# Fitting a helical minibinder to a carbohydrate-binding module

A protein surface rich in small polar and acidic side chains poses a chemical problem. Water already solvates these groups well, so a binder must replace the hydrogen bonds it displaces while covering whatever nonpolar surface is available. The site studied here, on a carbohydrate binding module family 25 domain-containing protein from Halobacteroidaceae, was largely of this kind.

Target sequence, possibly one domain of the full protein: MDDAKIEVKPTPITAGEKVTISYNGILAESGAEKVYLHAGIGFNDEWRDVTSIQMKKEDAEKWQAQLKVNTTDRFNFCFKDSAENWDNNQGSNWSFEVHDGQQYN

Starting minibinder, 72 residues long: NAEAQRRQDENFGRNIFERGAKHVRRARAGIEPERNRRKVRKYLRLLARLARRSPNGEIYEKQHRRLLAAAA

Here is the predicted structure of the unmutated complex.
């Protein structure tokens, strides 16, 4: 049944390098006109530097954003549409480690 | 918070109904009728799923009944 609602490429996320986040969850299924990646860094229950990035629609139910995460704090995100609806993964959001590129060569 | 979540469910359910109802009207007007009827079925399934899985499922059940009635 369940497709992943999101895809993060590449994983692990490396600080300073581009990451692509794809979304096909309930906001996309509902026909949202615009979808935003709503993201912050730090503990998943205490986000810092929160920002929203308008995603690009890739097909009828798939949205993407490309960005760089410039810290090794955790990267956390959820989604919102232009009608103030949210998809926060049933309250859990999505949270990923961000790695230092120098230690992983 | 519970109040904010209920308000979001009301807004989301209403938005889905409005989009589905637009597709009903387009299908009845003969505009891409099969495509629009597929969209209506998609929104009916989404509302039913939300009704089963949301803590405020009754909000989505109301909109599901509304869209069924509009499509009848």

All structures and changes in binding described here were predicted by calculation, and none was measured. The binder faced the target with its first and second helices. Each round mutated the best design so far, and mutations were carried forward only where stated.

## 1. Arg49→His

Arg49, on the binder's second helix, formed a salt bridge with target Glu29. When it became histidine, predicted binding was greatly reduced. The salt bridge disappeared, and His49 lay against target Met1, as did binder Leu46. Histidine is shorter than arginine and mostly uncharged at neutral pH, so it probably made a poor partner for the carboxylate.

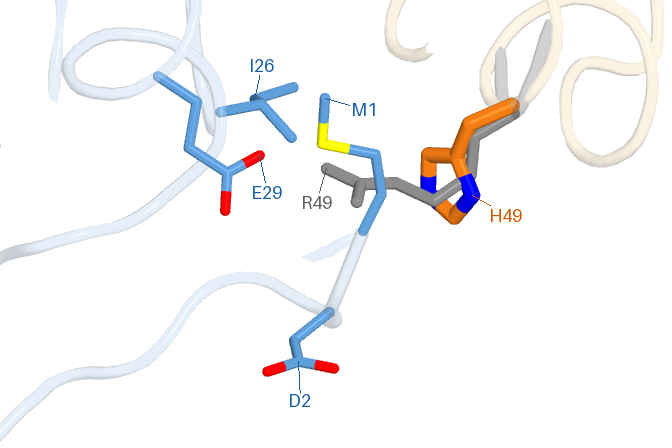
Arg49→His is shown with the old side chain in gray, the new one in orange, and target Met1, Asp2, Ile26 and Glu29 in blue. Each close-up shows one of several predicted models, with close polar atoms joined by dashes; some don't hold up in repeat predictions, and the text doesn't count them.

## 2. Ile16→Val

On the binder's first helix, Ile16 rested against target Ser30. Valine in its place was disfavored by the calculation. Shorter by one carbon, Val16 only grazed the serine, suggesting that the extra reach of isoleucine was useful in this design.

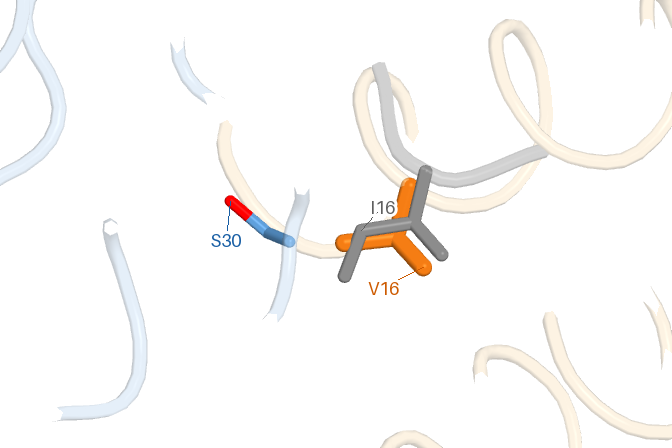
Ile16→Val is shown beside target Ser30.

## 3. Asn11→Leu and Ile16→Tyr

Two residues of the binder's first helix changed together: Asn11, which hydrogen-bonded to target Asn85 and the backbone of target Ala83, and Ile16, which touched target Ser30. The pair was strongly disfavored, and the variant could not be placed reliably on the target. A leucine side chain cannot form hydrogen bonds, and tyrosine may have been too bulky, but their effects could not be separated.

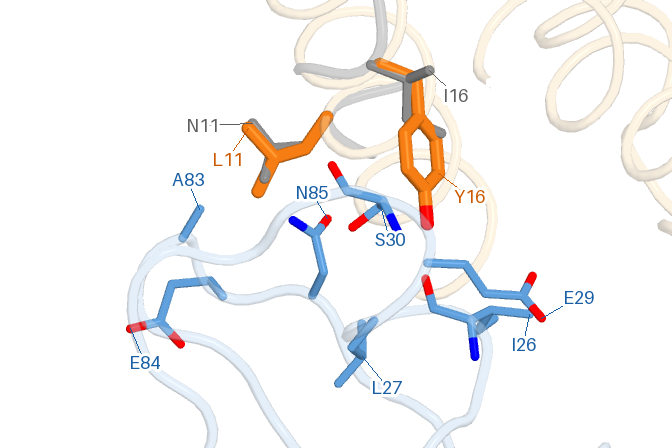
Asn11→Leu and Ile16→Tyr are overlaid on the earlier design's pose, near target Ser30, Ala83 and Asn85.

## 4. Asn11→Arg

Binder Asn11, the hydrogen-bonding partner of target Ala83 and Asn85, was next changed alone, to arginine. Predicted binding was reduced. Arg11 kept those partners, lay against target Glu84 and hydrogen-bonded to its backbone, but the backbone of binder Phe12 lost its hydrogen bond to target Asn85. Disturbing that neighbor may have cost more than the new contacts returned.

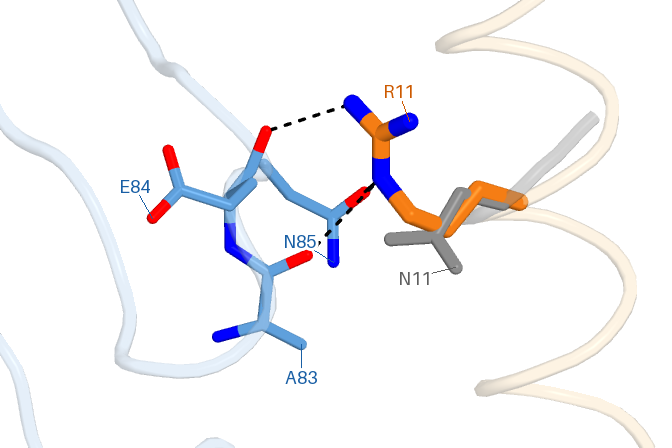
Asn11→Arg is shown with target Ala83, Glu84 and Asn85.

## 5. Tyr43→Leu

Tyr43, on the binder's second helix, leaned on target Ser30. With leucine there, predicted binding was improved, and the variant became the best design so far. Leu43 touched the same serine, so the contacts alone did not explain the gain. A smaller aliphatic side chain may simply have fitted more comfortably than a rigid ring.

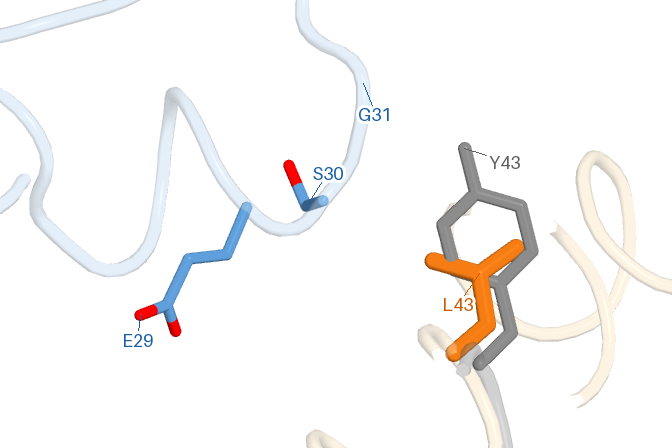
Tyr43→Leu is shown with target Glu29, Ser30 and Gly31.

## 6. Arg19→Gln

From the binder's first helix, Arg19 hydrogen-bonded to the backbone and side chain of target Ser30 and lay against target Gly31. The calculation strongly disfavored glutamine and gave no dependable bound arrangement. Glutamine can donate hydrogen bonds, but it probably lacked the reach and positive charge that suited arginine to this group of oxygen atoms.

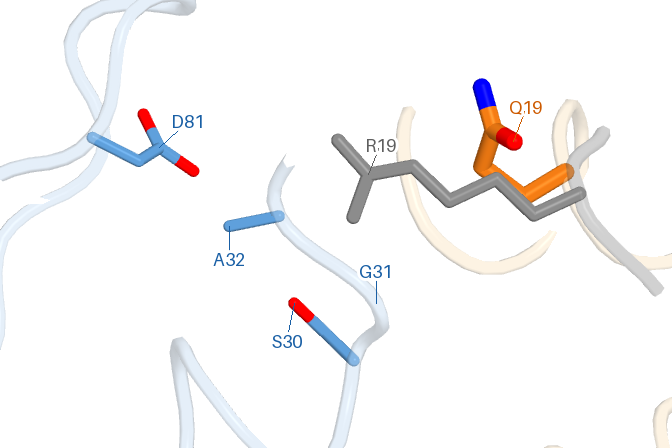
Arg19→Gln is shown with target Ser30, Gly31, Ala32 and Asp81.

## 7. Phe12→Asn

Phe12, on the binder's first helix, nestled among target Ile26, Leu27, Ser30 and Asn85. Replacing it with asparagine sharply reduced predicted binding and left the binder's position uncertain. The isoleucine and leucine offered a hydrophobic patch within a polar site, which a small amide was presumably ill suited to cover.

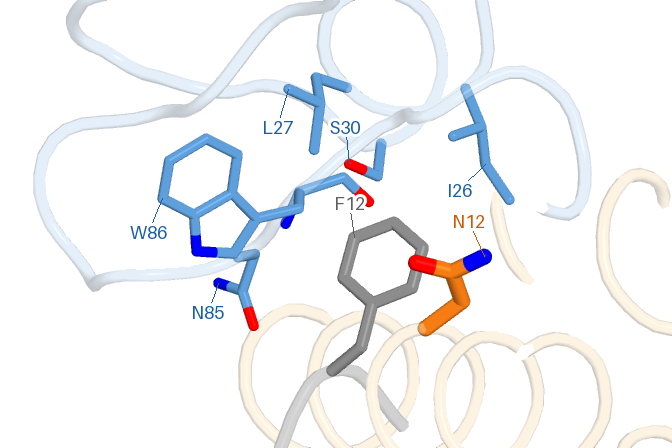
Phe12→Asn is shown with target Ile26, Leu27, Ser30, Asn85 and Trp86.

## 8. Phe12→Val

The same binder ring, covering target Ile26 and Leu27, was exchanged for valine. This mutation was strongly disfavored, again without a trustworthy model of the complex. Because valine is nonpolar, the result suggested that hydrophobicity alone was insufficient and that the size or flat shape of phenylalanine also mattered.

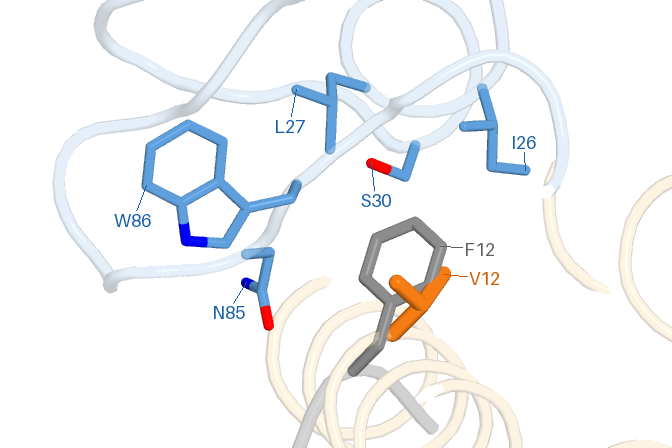
Phe12→Val is shown with target Ile26, Leu27, Ser30, Asn85 and Trp86.

## 9. Arg49→Ile

Binder Arg49, paired with target Glu29, gave way to a branched hydrocarbon side chain. Predicted binding was reduced. Ile49 made no persistent contact with the target, and the missing salt bridge was the likely cause. The contacts did not explain why histidine had cost more.

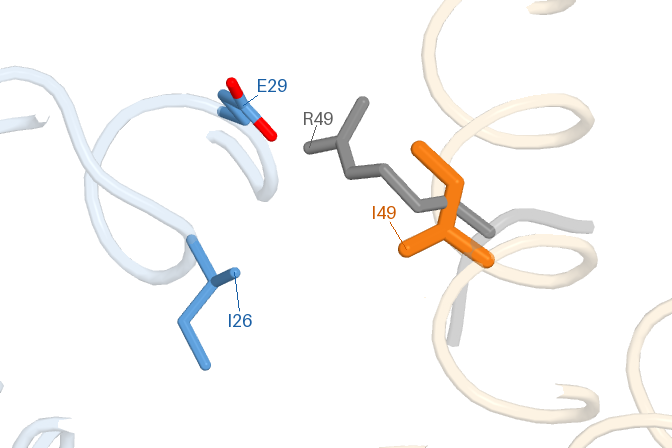
Arg49→Ile is shown with target Ile26 and Glu29.

## 10. Leu46→Gly and Leu50→Gly

Two leucines a turn apart on the binder's second helix became glycines. Leu46 had rested on target Glu29 and Ser30, while Leu50 had only brushed target Ile26. Predicted binding was greatly reduced, and no reliable placement emerged. Glycine removes packing surface and also tends to destabilize helices, so either effect, at either position, could have contributed.

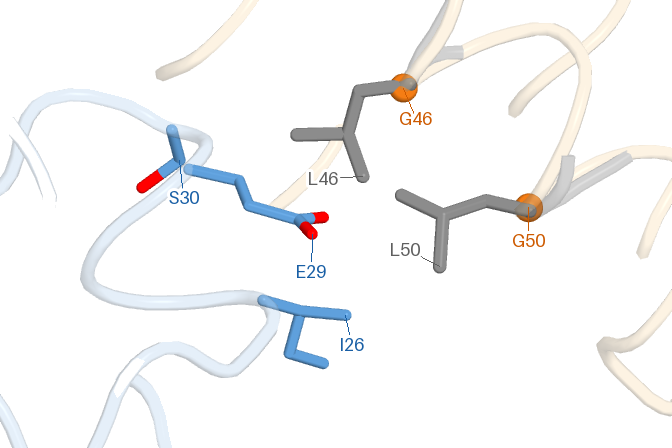
Leu46→Gly and Leu50→Gly are overlaid on the earlier design's pose, with target Ile26, Glu29 and Ser30.

## 11. Ile16→Val and Leu43→Met

Binder Ile16 and Leu43 met target Ser30 from different helices. Changing them to valine and methionine was disfavored by the calculation. Met43 maintained its contact, whereas Val16 scarcely reached the serine. The valine had been unfavorable alone in round 2 and might have accounted for the loss, leaving the effect of methionine unresolved.

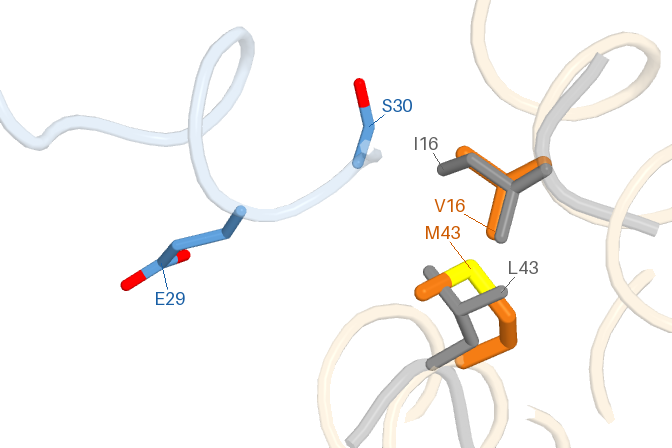
Ile16→Val and Leu43→Met are shown with target Glu29 and Ser30.

## 12. Leu46→Ile

Binder Leu46, lying across target Glu29 and Ser30, was swapped for its isomer. Predicted binding was reduced. Ile46 touched the same residues, so no lost partner explained the result. Isoleucine branches closer to the backbone, which may have made it a poorer fit for the helix or the surface opposite.

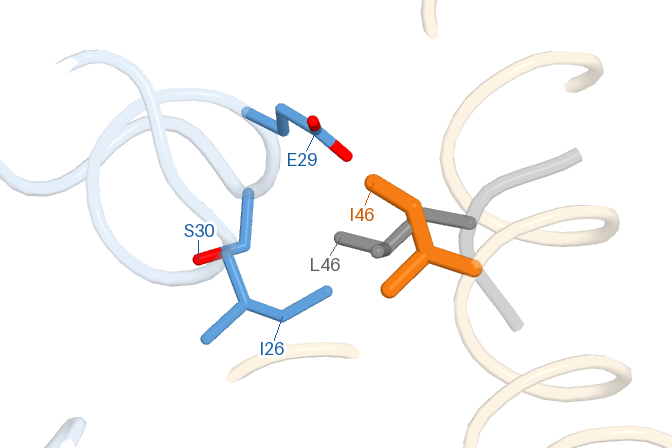
Leu46→Ile is shown with target Ile26, Glu29 and Ser30.

## 13. Asn15→Thr

Asn15, on the binder's first helix, made only glancing contact with target Ala83 and Asn85. Threonine was favored by the calculation and joined Leu43 in the best design so far. Thr15 hydrogen-bonded to target Asn85, although binder Ile16 no longer rested on target Ser30. A well-placed hydroxyl plausibly outweighed that lost packing.

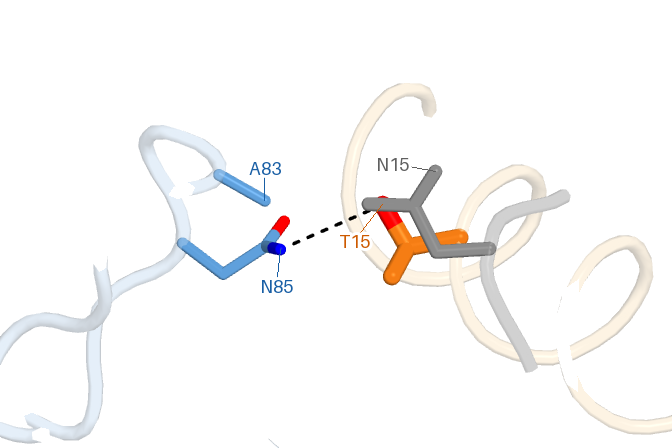
Asn15→Thr is shown with target Ala83 and Asn85.

## 14. Arg49→Gly

This mutation removed the side chain of binder Arg49, which had bridged to target Glu29. The calculation disfavored it, and Gly49 had no lasting contact with the target. Histidine, isoleucine and glycine differ widely in shape, so their shared loss of the charge pair was the simplest explanation for all three setbacks.

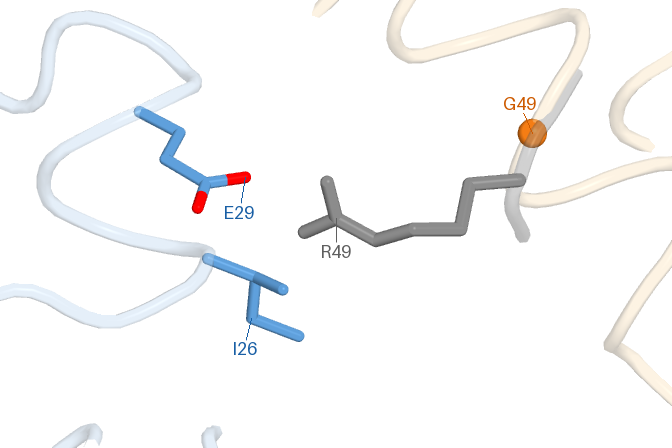
Arg49→Gly is shown with target Ile26 and Glu29.

## 15. Phe12→Asn

Asparagine replaced binder Phe12 again, now with Thr15 present. The phenylalanine had contacted target Ile26, Leu27, Ser30 and Asn85, with its backbone hydrogen-bonded to the last. Predicted binding was greatly reduced.

Asn12 kept the backbone bond but lost the packing. Elsewhere, binder Gln8 gained a hydrogen bond to target Asn88, and binder Ile16 returned to target Ser30. These additions apparently could not make up for uncovering the hydrophobic patch.

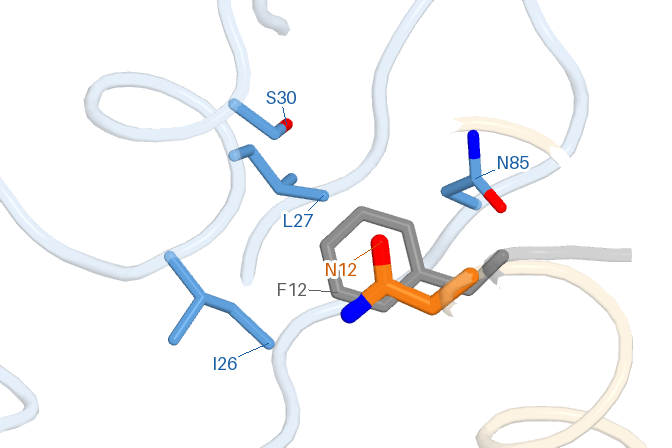
Phe12→Asn is shown with target Ile26, Leu27, Ser30 and Asn85.

## 16. Arg53→Gln

Arg53, on the binder's second helix, had no consistent partner on the target. With glutamine there, predicted binding was essentially unchanged, and the mutation was not kept. Gln53 found no partner either. The contrast with binder position 49 suggested that positive charge mattered mainly where it met a specific target group.

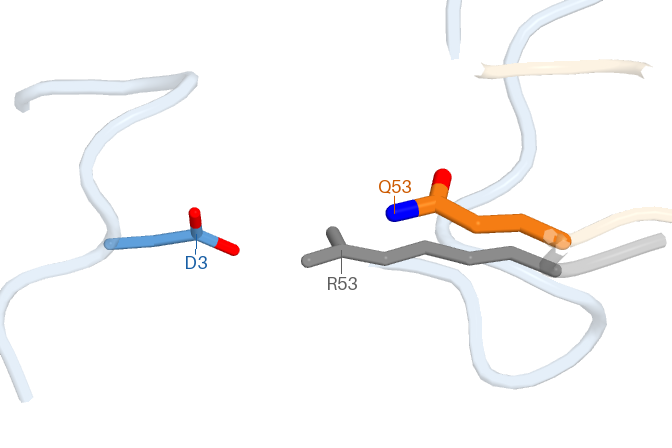
Arg53→Gln is shown with target Asp3.

## 17. Gln8→Asn and Asn11→Arg

On the binder's first helix, Gln8 by now only skimmed target Asn85 and Trp86, and Asn11 hardly reached target Asn85. Changing them together improved predicted binding, and both mutations were kept.

Asn8 lay against target Trp86 and hydrogen-bonded to its backbone, while Arg11 rested along target Glu84 and Asn85. Binder Gln5 also gained a hydrogen bond to target Asn88, and binder Leu50 settled onto target Ile26. Arg11 had been disfavored in round 4, when it replaced a better-engaged asparagine. Its effect may have depended on its neighbors, or Asn8 may have offset a continuing cost, so neither mutation could be credited alone.

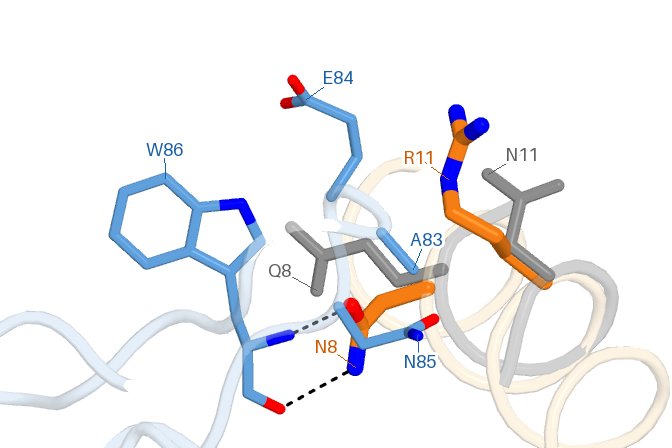
Gln8→Asn and Asn11→Arg are shown with target Ala83, Glu84, Asn85 and Trp86.

## The resulting design

The best design overall carried Gln8→Asn, Asn11→Arg, Asn15→Thr and Tyr43→Leu. Its predicted binding was greatly improved over the start, and its interface was modelled with confidence.

Final sequence: NAEAQRRNDERFGRTIFERGAKHVRRARAGIEPERNRRKVRKLLRLLARLARRSPNGEIYEKQHRRLLAAAA

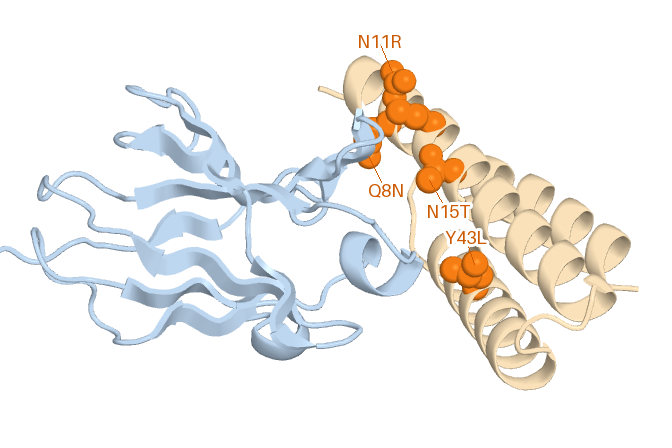
The whole complex is shown with the target in pale blue, the binder in pale orange, and side chains that differ from the start as orange spheres.

## What this target wanted from a binder

The predictions favored a large hydrophobic side chain, here phenylalanine, at binder position 12 to cover target Ile26 and Leu27. They also favored arginines with definite partners. Binder Arg49 paired with target Glu29, while binder Arg19 hydrogen-bonded to target Ser30 and, in the final model, formed a salt bridge with target Asp81. Binder Lys42 paired with target Glu61, but its importance was never tested.

Around target Glu29 and Ser30, the calculation preferred leucine at binder positions 43 and 46, and isoleucine over valine at 16. Along target Glu84 to Trp86, it favored short hydrogen-bonding side chains on the binder: Thr15, and Asn8 in combination with the longer Arg11.

The predictions argued against shrinking binder Phe12, substituting neutral residues for Arg19 or Arg49, placing glycines at both 46 and 50, or combining Leu11 with Tyr16. On the whole, they favored a well-covered hydrophobic patch surrounded by polar side chains of a length that matched their partners.